Scientist: The target is an EthD domain-containing protein from Actinomycetes, and the binder is an 87-residue minibinder.
Target sequence: MYKLLFCLRRRPELTRAEFLERWHGRHADIARRGAQAIGAVRYVQNHTVDDPINAALQASRGGPEAYDGVVELWFESLDALGGTFTEPDARRAIAALVADEPTFIDVERSPIFVTEAHPMWDFSE
Starting binder sequence: SREELPEKLGEELINGFIEVMAELVGDDEESVKEFVYDILEVRYKTAEEKGRTPEEIAEKFRNKLDIVRALAEKRDGLQALIIILNI

Colleague: Every structure and binding outcome we discuss is computed from models of the two chains together; none is measured.

Scientist: The first step makes S31A and E49R on helix 3, plus L78I in a loop. What's the predicted binding outcome?

Colleague: A reduction, so the starting design remains the current lead. E49 forms a salt bridge with the target's R11. R49 still lies against R11 but brings a like charge, and that repulsion probably hurts. A31 grazes the target's R91 as S31 does, and I78 keeps the packing on the target's L81.

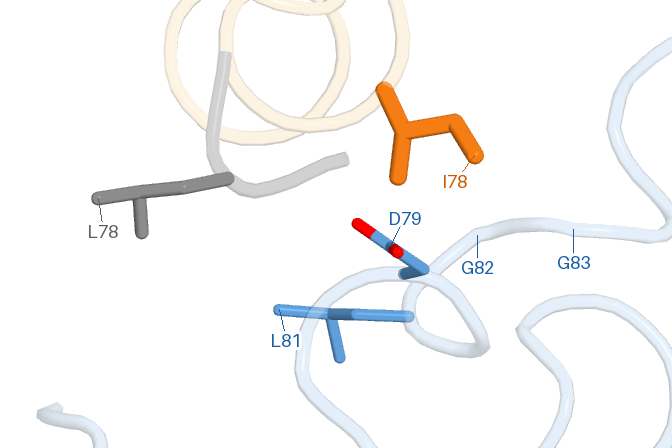
L78I close up, with the old side chain gray, the new one orange and the target's D79, L81, G82 and G83 blue. Dashes in these pictures mark polar contacts in a single prediction; the text follows the consensus of the predictions, so the two can differ.

Scientist: The next step pairs F35D, on helix 3, with L78P. Should I expect it to leave binding intact, or change it?

Colleague: Change it, much for the worse, by prediction; the lead stands. F35 nestles against the target's F85, R91, I94 and A95, while L78 packs on its L81. The variant's pose is too uncertain to read new contacts from. A charged D35 probably suits that largely greasy patch badly, though P78 may share the blame.

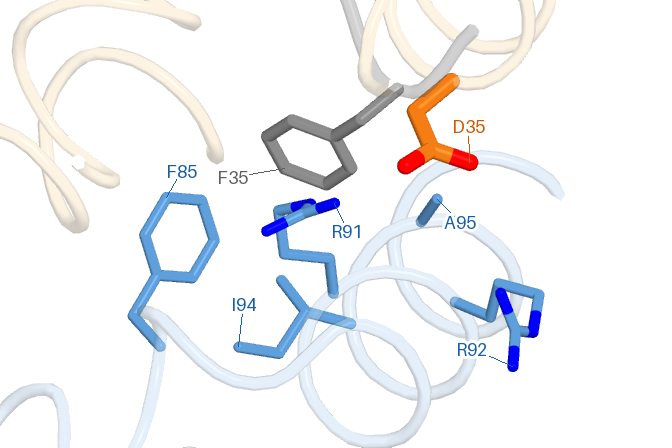
F35D close up, with the target's F85, R91, R92, I94 and A95.

Scientist: Now F35L and V42A on helix 3, with R52K in a loop. Is this variant predicted to strengthen or weaken binding?

Colleague: Predicted to weaken it, by a wide margin, so nothing carries forward. In the lead, F35 fills the patch around F85, V42 packs on the target's V98, A99 and P102, and R52 forms a salt bridge with its E108. The variant again lacks a trustworthy pose. Both helix substitutions trim greasy bulk, a likely cost, but their shares can't be separated.

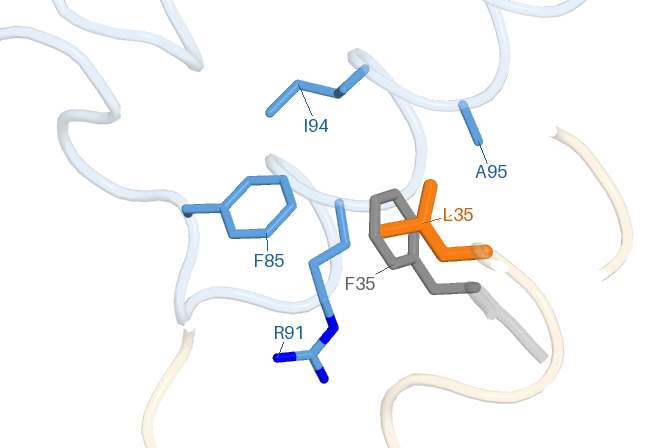
F35L close up, with the target's F85, R91, I94 and A95.

Scientist: This step combines R43K and E49R on helix 3 with R52K. Does the variant hold on to the target more tightly?

Colleague: Seemingly not; its predicted grip loosens a great deal, and the lead is unchanged. R49 again sets like charge beside R11, and K52 loses R52's salt bridge with E108. K43 merely brushes V98, as R43 does. The binder's D27 gains a salt bridge with R91, but two lost charge pairs plausibly outweigh one gained.

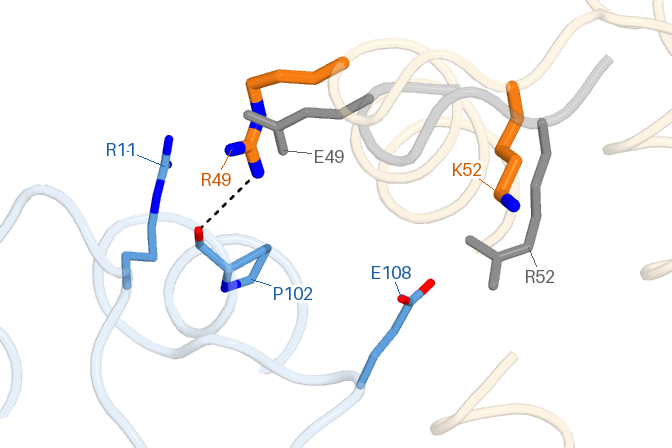
E49R and R52K close up, with the target's R11, P102 and E108.

Scientist: What's the predicted outcome of V32E with R43Y, both on helix 3?

Colleague: A large reduction; the lead stays. This is surprising from the contacts alone. V32 only grazes R91, whereas E32 forms a salt bridge with it, and Y43 packs on V98 where R43 just touches. Elsewhere, D38 lets go of A95 and I84 of F85. Those losses look too small to explain the margin.

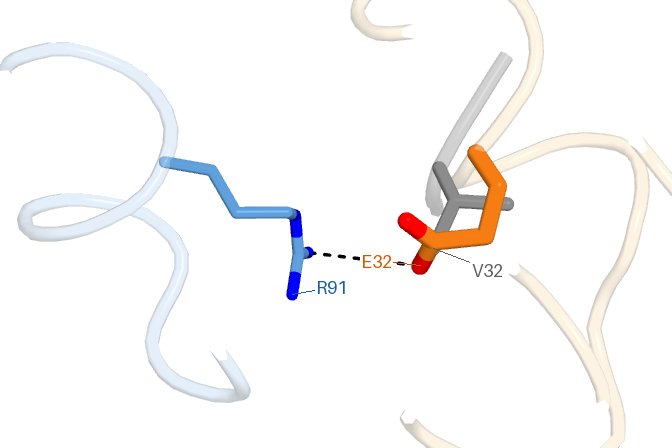
V32E close up, with the target's R91.

Scientist: Next come M21I on helix 2 and V32D and E49D on helix 3. Should I expect binding to stay intact, or change?

Colleague: Change, for the worse, according to the prediction, so the lead holds. M21 packs on F85, but I21 only skims R91. D32 gains a salt bridge with R91, and S31 adds a hydrogen bond there. D49 keeps E49's charge yet loses R11, perhaps because its side chain is shorter.

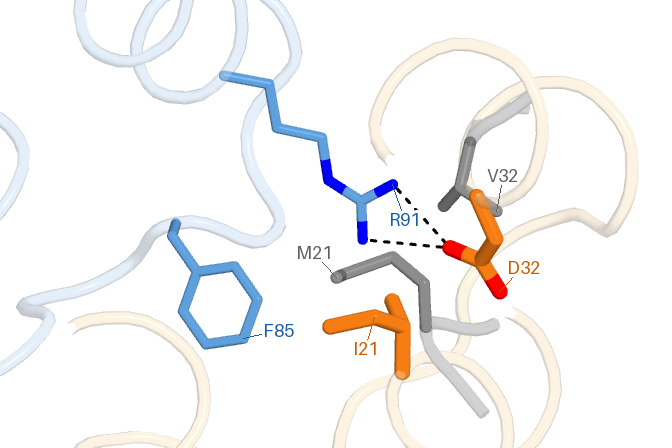
M21I and V32D close up, with the target's F85 and R91.

Scientist: This step brings larger side chains: V42W on helix 3, G77F in a loop and I84M on helix 5. Is it predicted to strengthen or weaken binding?

Colleague: Predicted to weaken it severely; the lead is kept. V42 sits against V98, A99 and P102, I84 against F85 and I94, and G77 lightly touches the target's L78, D79, L81 and G82. No new contacts can be trusted in the variant's model. Tryptophan may simply be too big for valine's place, though the other two changes could matter as much.

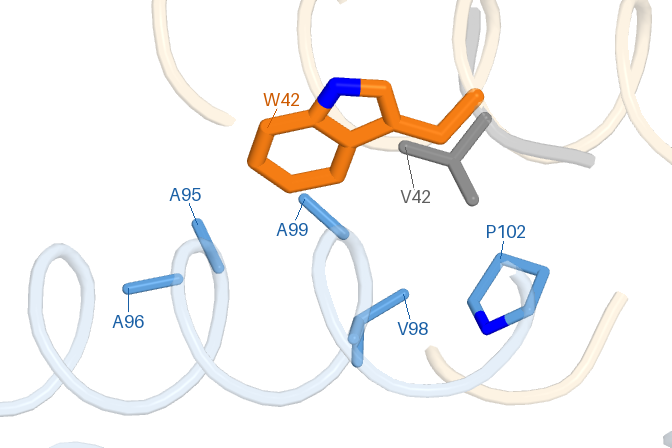
V42W close up, with the target's A95, A96, V98, A99 and P102.

Scientist: Now V25I on helix 2, K50N on helix 3 and G77A. Does this variant hold on more tightly?

Colleague: Seemingly not; the predicted grip loosens, and the lead survives. I25 keeps V25's packing on F85 and T86 and adds R91. K50, however, has a salt bridge with the target's D106, which uncharged N50 can't replace; it hydrogen-bonds to E108 instead. That lost charge pair may be the cost, but A77 also loses its light contacts and the whole pose shifts.

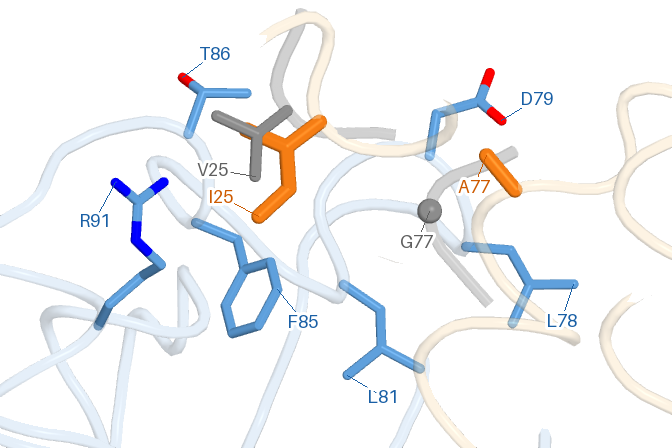
V25I and G77A close up, with the target's L78, D79, L81, F85, T86 and R91.

Scientist: What's the predicted outcome of V32Y and R43S on helix 3 with L81F on helix 5?

Colleague: A reduction; no change of lead. Y32 packs on R91, which V32 only grazes, while S43 gives up a faint touch on V98. The binder's L81 packs on the target's L4, I38 and L81, and F81 holds none of them steadily. The bulkier ring may not fit there, which would make this the likeliest loss.

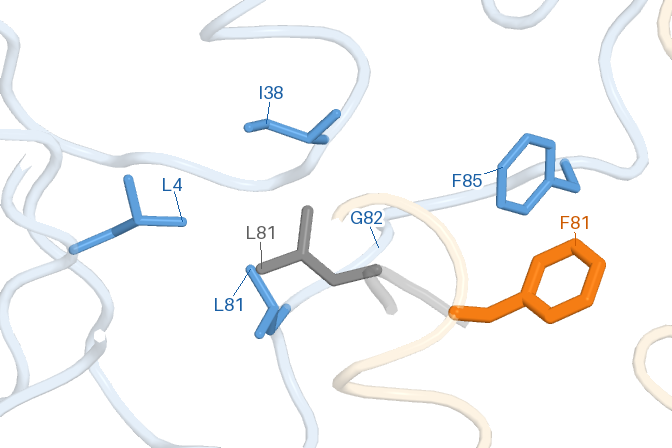
L81F close up, with the target's L4, I38, L81, G82 and F85.

Scientist: This step stays on helix 5, with A80L, L81V and I84Y. Should I expect binding to stay intact, or change?

Colleague: Change, far for the worse, by prediction; the lead remains. None of the three new side chains keeps a steady contact, so L81's greasy packing and I84's hold on F85 and I94 both vanish. The pose shifts, and Q79's side chain hydrogen-bonds to the backbone of the target's L78 and L81. Those polar contacts probably don't repay the lost greasy ones.

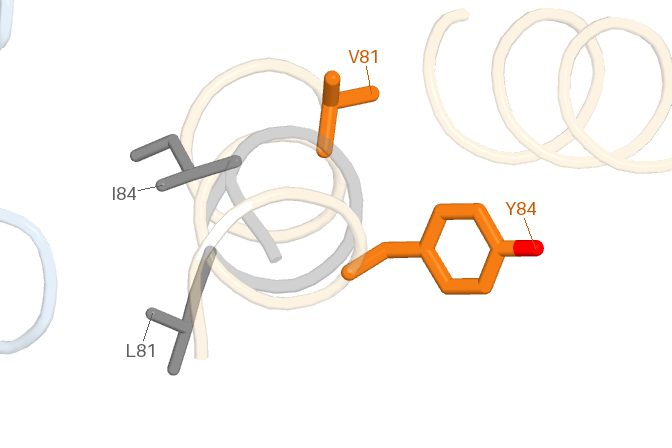
L81V and I84Y close up, with no target residue near enough to be drawn.

Scientist: Is D38Y with I39L, both on helix 3, predicted to strengthen or weaken binding?

Colleague: Predicted to weaken it, again by a lot, so neither is kept. D38 packs on A95 and I39 on V98. The variant's placement is too unsure to show what replaces them. Tyrosine is much larger than aspartate, so crowding at A95 is possible, but I39L can't be cleared.

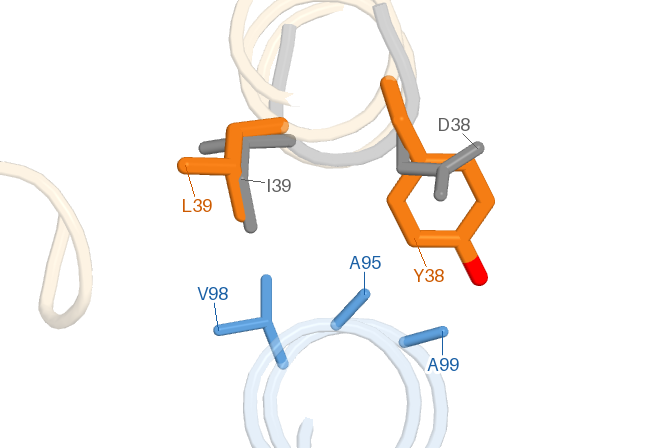
D38Y and I39L close up, with the target's A95, V98 and A99.

Scientist: Next are D38T and E49H on helix 3, with L85F on helix 5. Does the variant hold on more tightly?

Colleague: Seemingly not; its predicted grip loosens, and the lead stays put. T38 still packs on A95, and D27 picks up a salt bridge with R91. But H49 only brushes R11, and F85 in the binder drops L85's light touch on the target's I112. Histidine lacks glutamate's negative charge, which is a plausible reason for the loss.

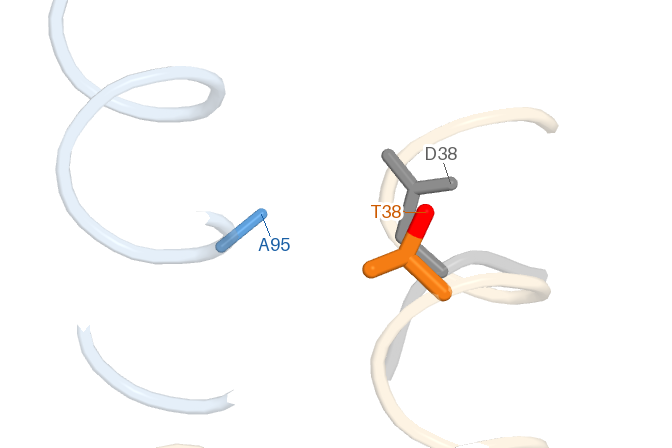
D38T close up, with the target's A95.

Scientist: What's the predicted outcome of A47K on helix 3, L78T in the loop and I82F on helix 5?

Colleague: An improvement, so all three substitutions enter the current lead. I82 has no steady contact, while F82 packs on the target's L4 and L81; that added greasy surface may help. K47 comes lightly against E108, and T78 still packs on L81. The pose also shifts, with D27 pairing with R91, so the gain can't be pinned on one change.

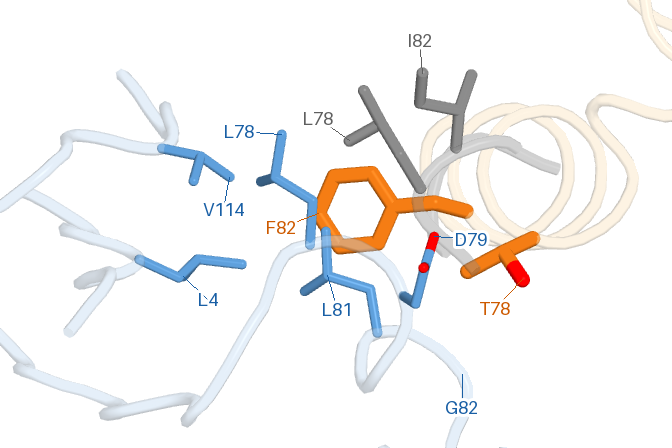
L78T and I82F close up, with the target's L4, L78, D79, L81, G82 and V114.

Scientist: On that new lead, the step is V25Y on helix 2 with I39K and K50A on helix 3. Should I expect binding to stay intact, or change?

Colleague: Change, much for the worse, by prediction; the lead is untouched. V25 packs on F85, I39 on V98, and K50 pairs with D106 while lying against E108. The new pose is too doubtful to compare. K39 would put a charge against greasy V98, and A50 removes one facing D106; either could hurt, as could the larger Y25.

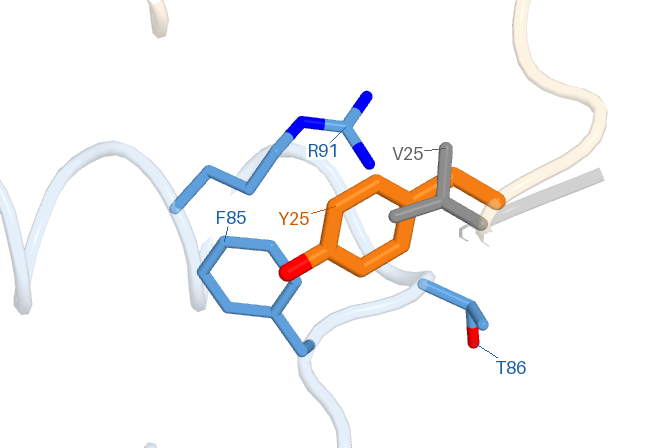
V25Y close up, with the target's F85, T86 and R91.

Scientist: Now two reductions in size: L24A on helix 2 and S31G on helix 3. Is this predicted to strengthen or weaken binding?

Colleague: Predicted to strengthen it, so both join the current lead. Locally little happens: A24 just reaches T86, and G31 grazes R91 as S31 does. The pose shifts, however, and K47 now forms a full salt bridge with E108, while T78 packs on the target's L78. The gain may come through that shift, but which substitution drives it is unclear.

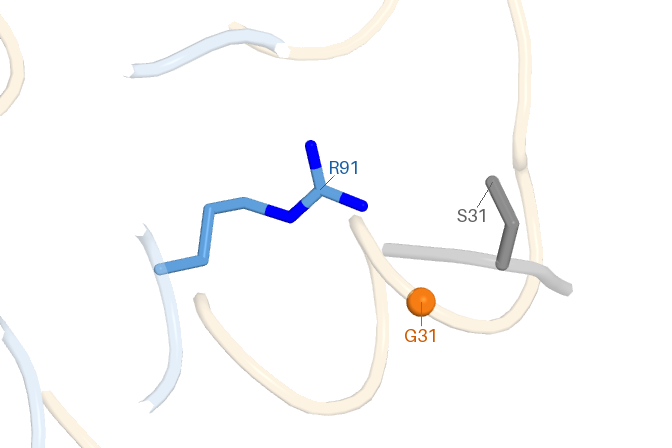
S31G close up, with the target's R91.

Scientist: Working from that lead, we have M21A on helix 2, with D28F and R52N in loops. Does the variant hold on more tightly?

Colleague: Seemingly not; its predicted grip loosens greatly, and the lead stands. A21 loses M21's packing on F85. F28 can't replace D28's salt bridge with R91, nor N52 that of R52 with E108. Losing two charge pairs and a greasy contact together plausibly explains the size of the drop.

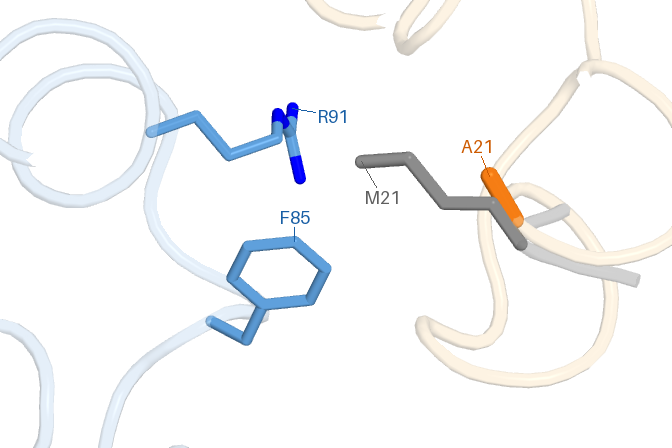
M21A close up, with the target's F85 and R91.

Scientist: What's the predicted outcome of P6E on helix 1 with L81M on helix 5?

Colleague: A reduction, and the lead is retained. Position 6 has no steady target contact before or after. M81 trades the target's L81 for F85, and T78 loses its packing on the target's L78. The contacts give only a weak hint as to why.

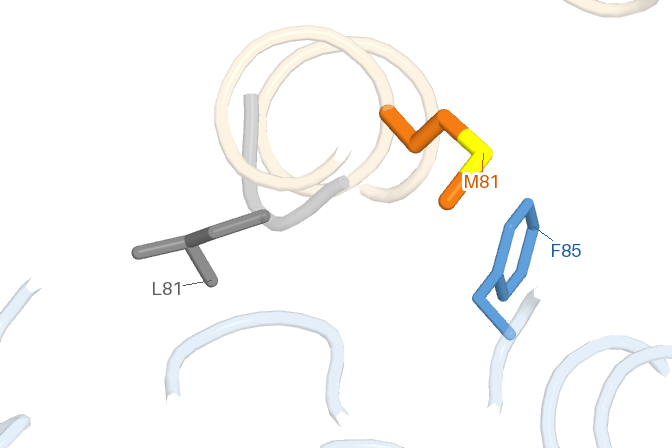
L81M close up, with the target's F85.

Scientist: This step joins V25T on helix 2 to K50N on helix 3. Should I expect binding to stay intact, or change?

Colleague: Change, for the worse, the prediction says, so the lead remains. T25 still packs on F85 and T86. N50 gains a hydrogen bond to E108 but loses K50's salt bridge with D106, a likely cost. The pose shifts too, and I84 lets go of I94.

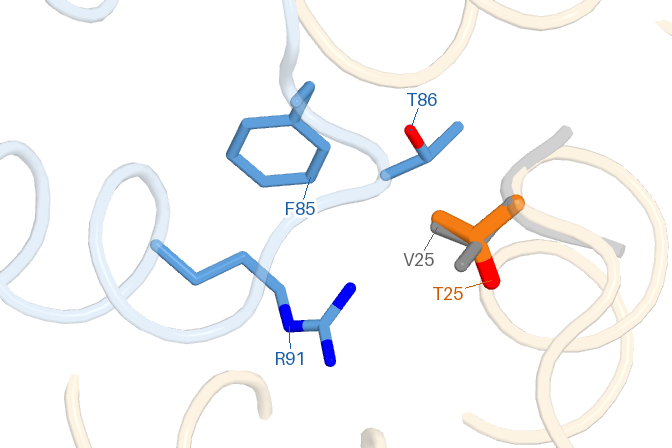
V25T close up, with the target's F85, T86 and R91.

Scientist: Then D28S, G31S and G77K, with positions 28 and 77 in loops. Is this variant predicted to strengthen or weaken binding?

Colleague: Predicted to weaken it; the lead is kept. S28 can't form D28's salt bridge with R91, probably the clearest loss. S31 grazes R91 just as G31 does, K77 drops a faint touch on D79, and T78 loses the target's L78.

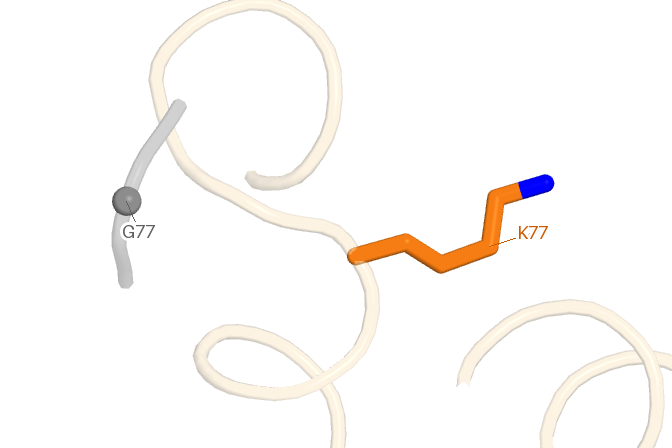
G77K close up, with no target residue near enough to be drawn.

Scientist: So which design finishes as the best?

Colleague: The one carrying L24A, S31G, A47K, L78T and I82F, predicted to bind far better than the start.
Final binder sequence: SREELPEKLGEELINGFIEVMAEAVGDDEEGVKEFVYDILEVRYKTKEEKGRTPEEIAEKFRNKLDIVRALAEKRDGTQALFIILNI

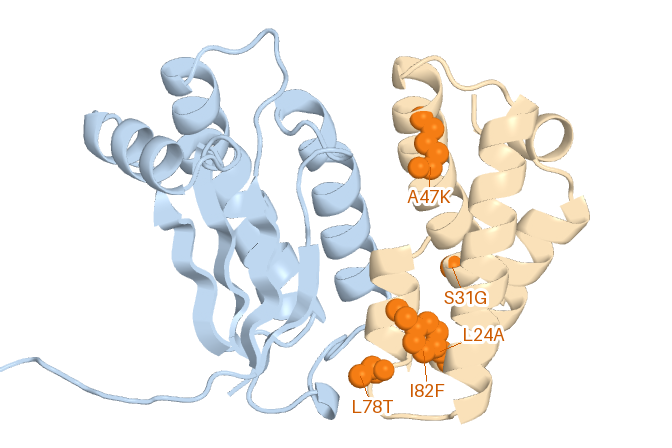
The whole final complex, with the target pale blue, the binder pale orange and the side chains that differ from the start as orange spheres.

Scientist: What does this target want from a binder?

Colleague: The predictions favor a greasy core ringed by matched charges. F35 is central, against F85, R91, I94 and A95; both leucine and aspartate there go with heavy losses. V42 and I39 cover V98, with V42 reaching A99 and P102, and no replacement tried at either, smaller, larger or charged, comes out ahead. M21 and V25 cover F85 from helix 2. V25 seems best left alone, since even substitutions that keep its contacts sit in weaker variants.

On helix 5, I84 and L81 favor their original side chains, and F82 appears in both improved designs.

Around that core, charge matters. The models favor an acid at 49 for R11, with glutamate's length preferred, and an acid at 28 for R91. They favor lysine at 50 for D106, and K47 and R52 for E108. Avoid like charge beside R11 and neutral stand-ins at 28 or 50. At 52, even lysine appears only in losing variants.

Extra contacts aren't enough, though: E32, D32 and Y32 all engage R91 more firmly, yet none of their variants gains. And since every step mixes substitutions, these are leanings, not isolated effects.